# Side-chain substitutions in a minibinder for a translation initiation factor

The target, a translation initiation factor from Gammaproteobacteria (possibly a single domain of it): MSSKKISLSDWQQQSSTLVYSTDSGTVTPDKTEKPAGTAFSDGFLRLKRETKGRNGKAVITIAGIAEPHDKLTDIAALLKKKCGCGGSVKDGVIEIQGDQRDTVSAELTKLGYKIKWAGG

The starting design, a minibinder of 78 residues: SKAARLAVVREVAAEVLRRTGRAEEFQNSLEFDVENDDPNLDRDMILAMARKRLGDLLSPEQIAELAREAWTRLAAAQ

Here is the predicted structure of the unmutated complex.
Amino acid sequence: MSSKKISLSDWQQQSSTLVYSTDSGTVTPDKTEKPAGTAFSDGFLRLKRETKGRNGKAVITIAGIAEPHDKLTDIAALLKKKCGCGGSVKDGVIEIQGDQRDTVSAELTKLGYKIKWAGG
Amino acid sequence: SKAARLAVVREVAAEVLRRTGRAEEFQNSLEFDVENDDPNLDRDMILAMARKRLGDLLSPEQIAELAREAWTRLAAAQ
Repeated sequence: MSSKKISLSDWQQQSSTLVYSTDSGTVTPDKTEKPAGTAFSDGFLRLKRETKGRNGKAVITIAGIAEPHDKLTDIAALLKKKCGCGGSVKDGVIEIQGDQRDTVSAELTKLGYKIKWAGG
Repeated sequence: SKAARLAVVREVAAEVLRRTGRAEEFQNSLEFDVENDDPNLDRDMILAMARKRLGDLLSPEQIAELAREAWTRLAAAQ
């Protein structure tokens, strides 16, 4: 028996997408489970302090965490609480308002990540 | 709406400024999260922001009250 009857496509599977049977732990086909970030080949996160916008406000961006968006949001929440500042997750990158480099680095290191600073 | 929530932030910041003389960092933190529709913005997050930014100017009770009031108004300003 083959499940490849494309003439019908079995529209019932489209919202659930393709459920590959060998997923460890039977991962639900929820769109939110895909990694939003991409790990770098050396396993180091890339942290960058940027000056955002016309006002020169500092932001720290954190790239390289290969986790789903919800997980990135949880990490961002931890960092924001330690820094007492704003922050968001956009396109798989965590943004933390302000320039508290040491606090952000320390918390990410406590979580087990390796850190590289870029651009200053 | 975002505009209504940003207006609440400005009102709260103006009150903080009048009471303490310093509100910029606290206001910036709230504005950042409102502008980005951050799902982590809740009463506990505002409490953390207020403790960090205003903890030398306000008592712990005043910090808790500020966070509660700010969150209540933000949540109502959909």

The site included a target helix carrying T73, A77, K80 and K81, a loop running through G84, C85 and G86, and strand residues G87, S88 and Q97. With K57 and K90 also in reach, it combined positively charged side chains with a glycine-rich stretch of accessible backbone. The binder faced it with helix 2, helix 3 and the loop between them.

All structures and outcomes here were computed, and none came from a binding experiment. Each design was made from the best one so far, called the template, and compared with it.

## Design 1: M45Y

The substitution M45Y, in binder helix 3, was predicted to destabilize the complex. In the template, M45 lay against target K80 and K81, whose long hydrocarbon stems can support nonpolar packing. The tyrosine variant could not be placed on the target with confidence. A rigid ring may have fitted between the lysines less well than flexible methionine, which was retained.

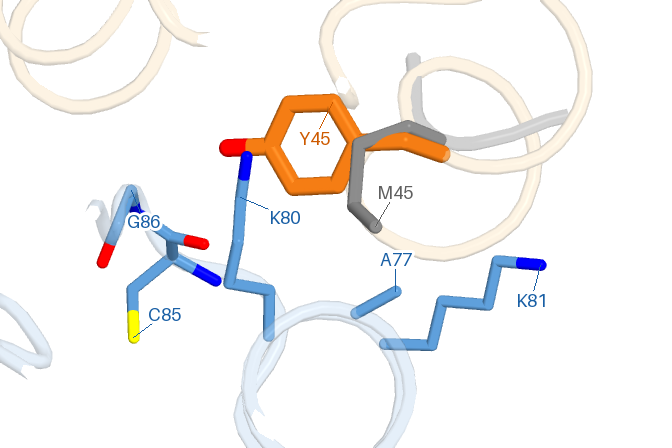
M45Y near target A77, K80, K81, C85 and G86, with the old side chain in gray, the new one in orange and target residues in blue. Only one of the repeated predictions is pictured each time, with dashes for its possible hydrogen bonds; the text counts only contacts that most of the models share.

## Design 2: N36D

A large predicted destabilization followed N36D in helix 2. The asparagine had rested on target S88 and formed a hydrogen bond with K90, whereas the aspartate variant had no reliable binding geometry. An acid beside a lysine might have seemed favorable, and the contacts did not explain the loss. One possibility was repulsion from the binder's own nearby acids, including D33 and D38. N36 stayed.

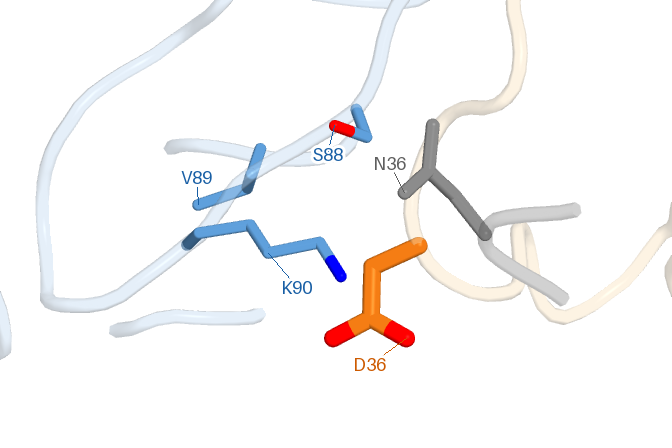
N36D, with the variant overlaid on the earlier design's pose, beside target S88, V89 and K90.

## Design 3: N28Y

N28Y, also in helix 2, left the predicted stability of the complex essentially unchanged. Asparagine had packed against target K57, while tyrosine lay against Q97 instead. Elsewhere, binder M49 lost its contact with target G84. The larger side chain apparently exchanged contacts without a net benefit, and the template kept N28.

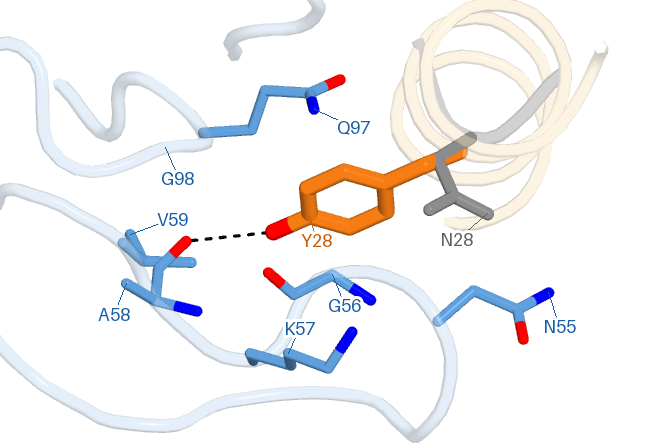
N28Y among target N55, G56, K57, A58, V59, Q97 and G98.

## Design 4: F32K

The helix 2 substitution F32K was predicted to destabilize the complex severely. Phenylalanine had covered target G86, G87 and Q97, and no dependable arrangement emerged with lysine. Because glycine has no side chain, it leaves room for a flat ring to lie close to the backbone. Lysine probably lost that fit while bringing positive charge to an already basic site. It was not adopted.

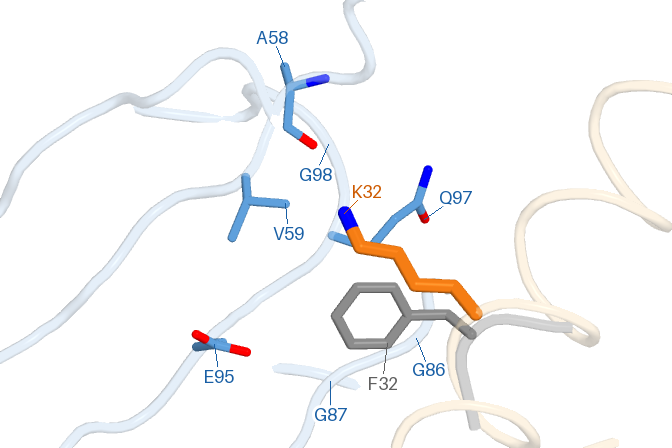
F32K, superimposed on the earlier design's pose, with target A58, V59, G86, G87, E95, Q97 and G98.

## Design 5: F32W, A48S and R53N

Together, F32W in helix 2 and A48S and R53N in helix 3 were predicted to stabilize the complex. Tryptophan kept the contacts of phenylalanine with target G86, G87 and Q97 and also reached V59. Serine at 48 sat against target K81, as alanine had. Asparagine at 53 only grazed target G84, losing the hydrogen bond that arginine had made to its backbone. Binder E25 gained a salt bridge with target K57.

The broader ring was a plausible source of the gain, as was removing a positive charge, but no substitution was tested alone and none could be credited. All three entered the new template.

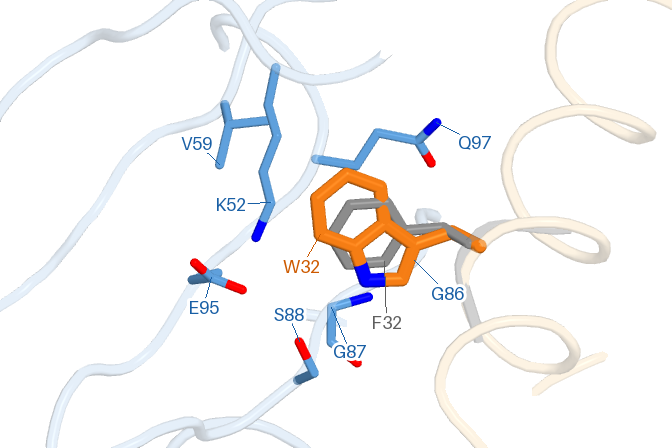
F32W with target K52, V59, G86, G87, S88, E95 and Q97.

## Design 6: N53Q

Changing the same helix 3 position again, N53Q, was predicted to stabilize the complex. Where asparagine had hardly reached target G84, glutamine formed a hydrogen bond with its backbone. The extra methylene group probably supplied the necessary length, restoring the kind of bond arginine had made without its charge. Q53 was carried forward.

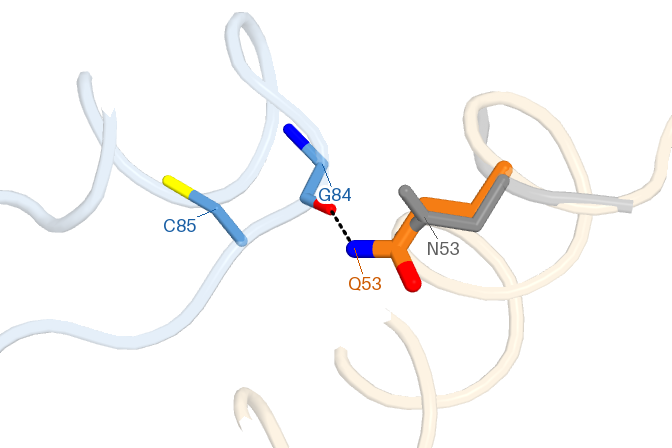
N53Q beside target G84 and C85, with the old binder overlaid on the new pose.

## Design 7: S48D

With S48D in helix 3, the complex was predicted to be much less stable. Serine had packed against target K81, and the aspartate variant yielded no trustworthy model of binding despite the prospect of a salt bridge. The position had accommodated alanine and serine, so a larger, charged group may have been crowded or poorly solvated there. S48 remained.

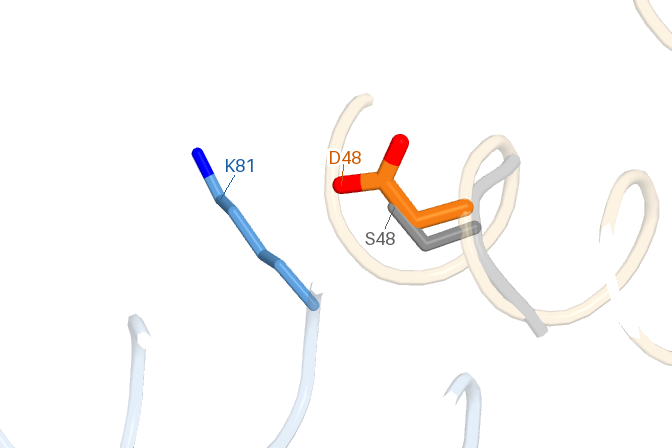
S48D next to target K81.

## Design 8: M49H

M49H, in helix 3, was predicted to destabilize the complex greatly. Histidine touched target G84 and C85 just as methionine had, so the identity of the partners did not account for the result. A rigid, polar ring may have conformed to this loop less well than a flexible, nonpolar chain. The template kept M49.

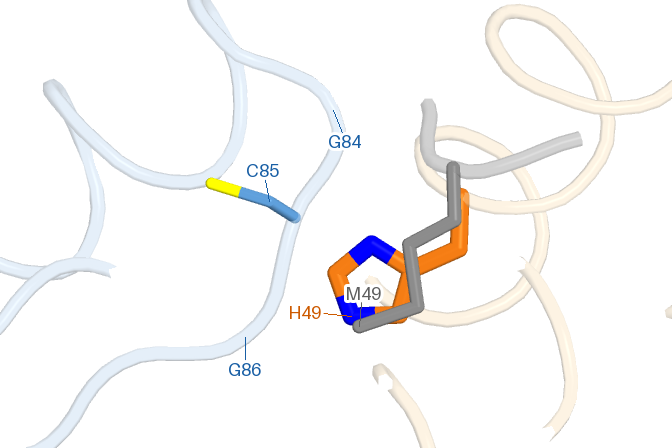
M49H with target G84, C85 and G86.

## Design 9: D33E

Lengthening an acid in helix 2 through D33E was predicted to destabilize the complex. Aspartate had formed a salt bridge with target K80 and a hydrogen bond to the backbone of G87. Glutamate preserved both and added packing against K80 and G86. Binder W32 also gained packing on target S88, D42 a salt bridge with target K81, and S48 a hydrogen bond to the K81 backbone.

These additions left the loss unexplained, although the longer side chain may have paid a price in strain or flexibility to reach the same partners. D33 was retained.

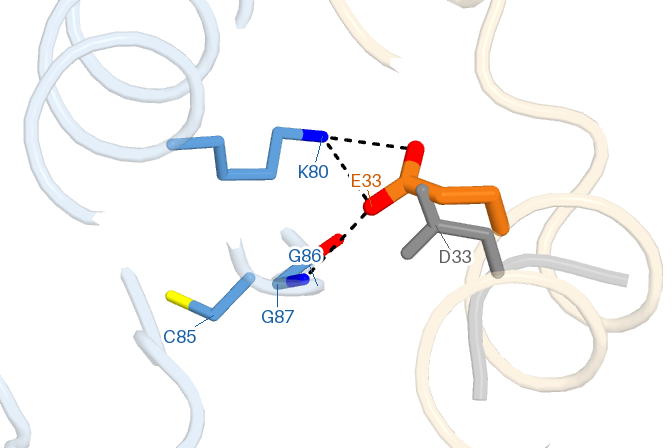
D33E with target K80, C85, G86 and G87.

## Design 10: D44R

The charge reversal D44R in helix 3 was predicted to make the complex less stable. Both aspartate and arginine made only glancing contact with target K81. Since charges interact without close packing, the likeliest explanation was that attraction to the target's lysines had become repulsion. The template kept its aspartate.

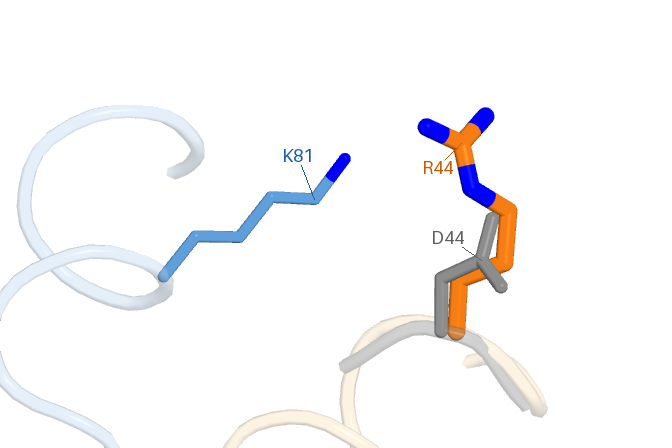
D44R near target K81.

## Design 11: W32S

W32S in helix 2 caused a steep fall in predicted stability. In the current template, the tryptophan lay against target K52, V59, G86, G87, E95 and Q97 and formed a hydrogen bond with S88. The serine variant had no well-defined position on the target. Serine could cover little of that surface, which suggested, as F32K had, that the patch needed a broad ring. W32 stayed.

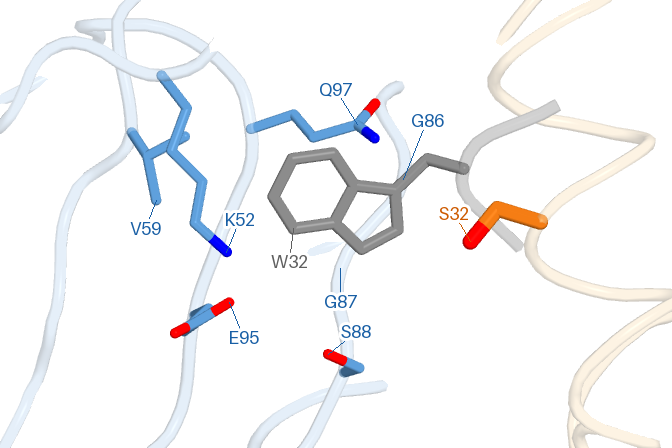
W32S among target K52, V59, G86, G87, S88, E95 and Q97.

## Design 12: S29N, M45N and M49Q

Combining S29N in helix 2 with M45N and M49Q in helix 3 was predicted to destabilize the complex strongly. S29 had packed against target C85 and hydrogen-bonded to Q97. M45 had covered target A77, K80 and K81, and M49 had covered G84 and C85. With amides at all three positions, the binding geometry was uncertain. Lost nonpolar packing and crowding at 29 were both plausible causes, but they could not be separated. None of the substitutions was kept.

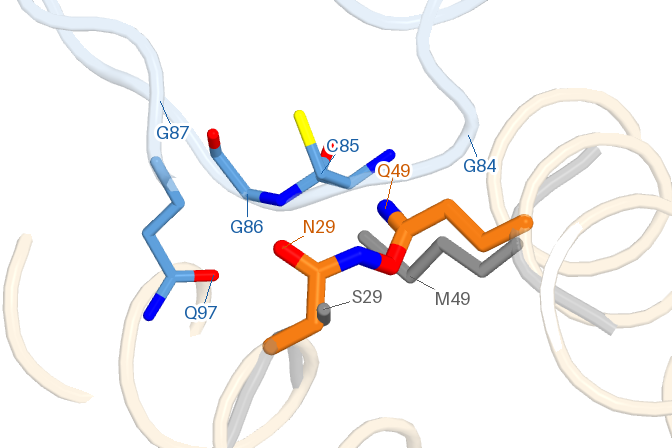
S29N and M49Q, with the variant laid over the earlier design's pose, near target G84, C85, G86, G87 and Q97.

## Design 13: M45I

Isoleucine in helix 3, introduced by M45I, was predicted to destabilize the complex substantially. It still packed against target K80 and K81 but lacked the contact of methionine with A77. Isoleucine is shorter and branches close to the backbone. Taken with M45Y, the result suggested that this position depended on a long, flexible, unbranched shape as well as nonpolar character. M45 was retained.

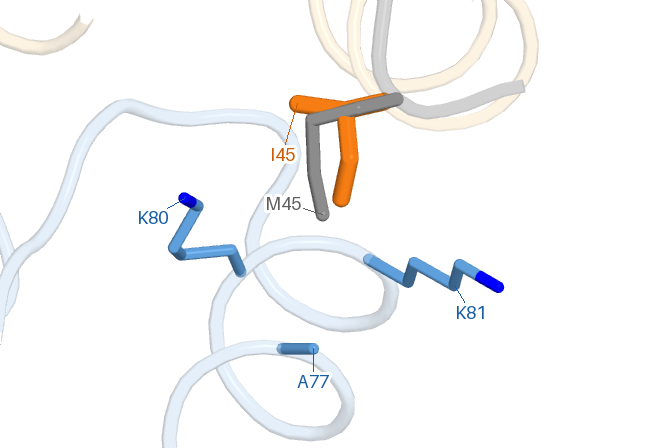
M45I with target A77, K80 and K81.

## Design 14: S29V, W32D and D38S

S29V and W32D in helix 2, made together with D38S in the following loop, were predicted to leave the complex far less stable. In the template, S29 had met target C85 and Q97, W32 had covered the patch around G86 and G87, and D38 had formed a salt bridge with K80. The variant could not be positioned reliably. Losing the ring might have been enough, judging from W32S, so the effects of the other two substitutions remained unknown. The template was unchanged.

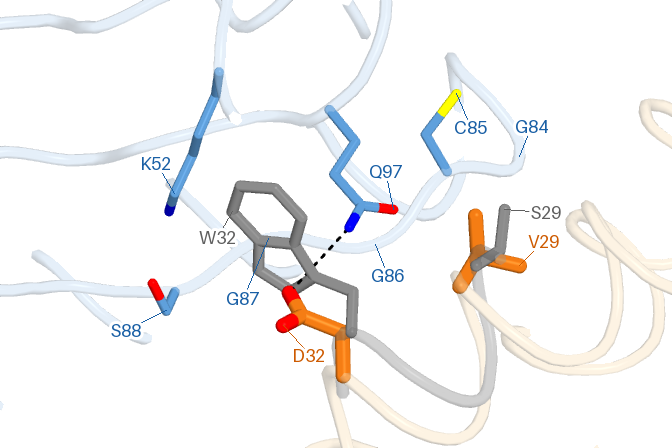
W32D and S29V with target K52, G84, C85, G86, G87, S88 and Q97.

## Design 15: S48F

Predicted stability dropped sharply with S48F in helix 3. Serine had fitted against target K81, but phenylalanine gave no convincing bound arrangement. Aspartate and phenylalanine differ greatly in chemistry, yet both are larger than serine and alanine, making limited space the simplest inference. S48 was kept.

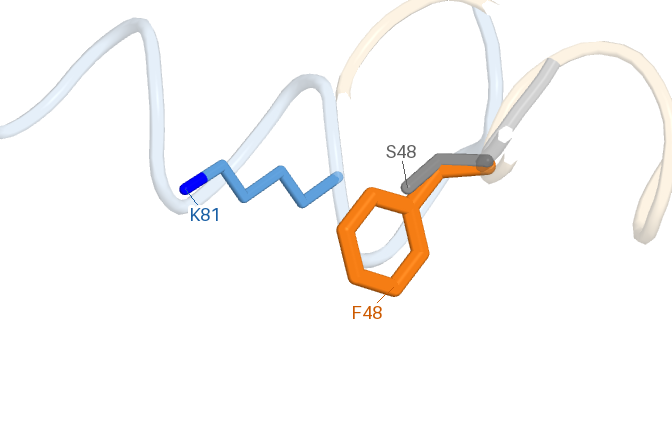
S48F beside target K81.

## Design 16: S29A

The helix 2 substitution S29A was predicted to stabilize the complex. Alanine kept the packing against target C85 but gave up the hydrogen bond from serine to Q97. Elsewhere, binder E24 gained a salt bridge with target K57, and M49 lost contact with C85. Alanine favors helices and avoids burying a hydroxyl group, which may have outweighed the lost bond. A29 entered the template.

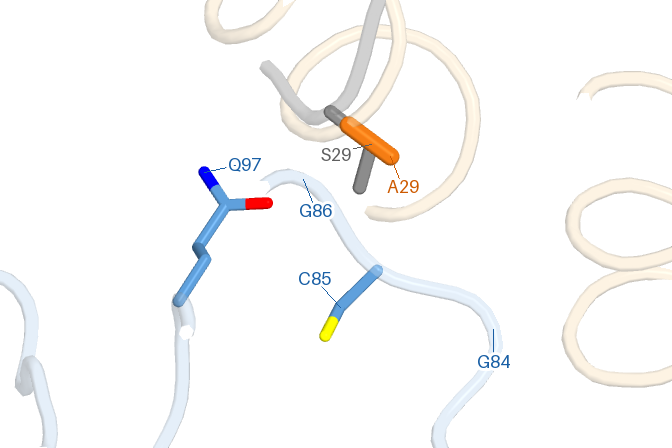
S29A with target G84, C85, G86 and Q97.

## The final design

Design 16 was the best overall, with this sequence: SKAARLAVVREVAAEVLRRTGRAEEFQNALEWDVENDDPNLDRDMILSMARKQLGDLLSPEQIAELAREAWTRLAAAQ

It differed from the start by S29A, F32W, A48S and R53Q. Its interface was modelled with confidence, and its complex was predicted to be far more stable than the starting one.

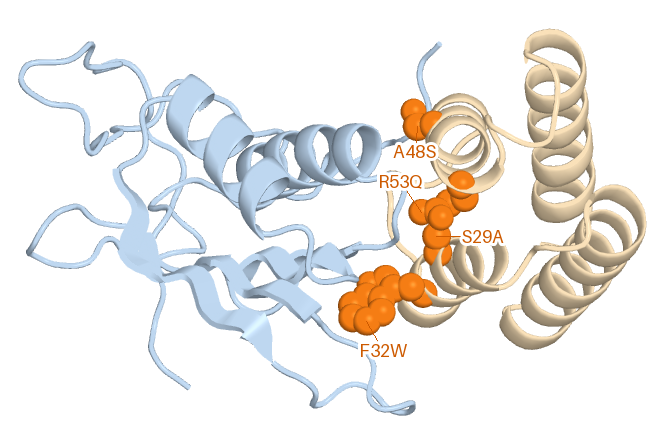
The whole final complex, with the target in pale blue, the binder in pale orange and side chains that differ from the start as orange spheres.

## What the target wants from a binder

The predictions favored a large aromatic side chain at binder position 32, with tryptophan covering target V59, G86, G87 and Q97 and hydrogen-bonding to S88. They favored methionine at 45, against target A77, K80 and K81, and at 49, against G84. Small residues suited the close approaches, with alanine at 29 beside target C85 and serine at 48 beside K81. At 53, glutamine was preferred to asparagine and reached the target's G84 backbone.

Around this core, the final model paired binder acids with the target's basic residues: E24 and E25 with K57, E35 with R54, D33 and D38 with K80, and D44 with K81. Of these, only 33 and 44 were varied alone, and aspartate was preferred at both.

The predictions argued against removing the ring at 32, replacing methionine with a ring or branched chain at 45 or histidine at 49, enlarging 48, and placing positive charge at 44. They also disfavored aspartate at 36 and 48, so a nearby target lysine was not sufficient reason to add an acid.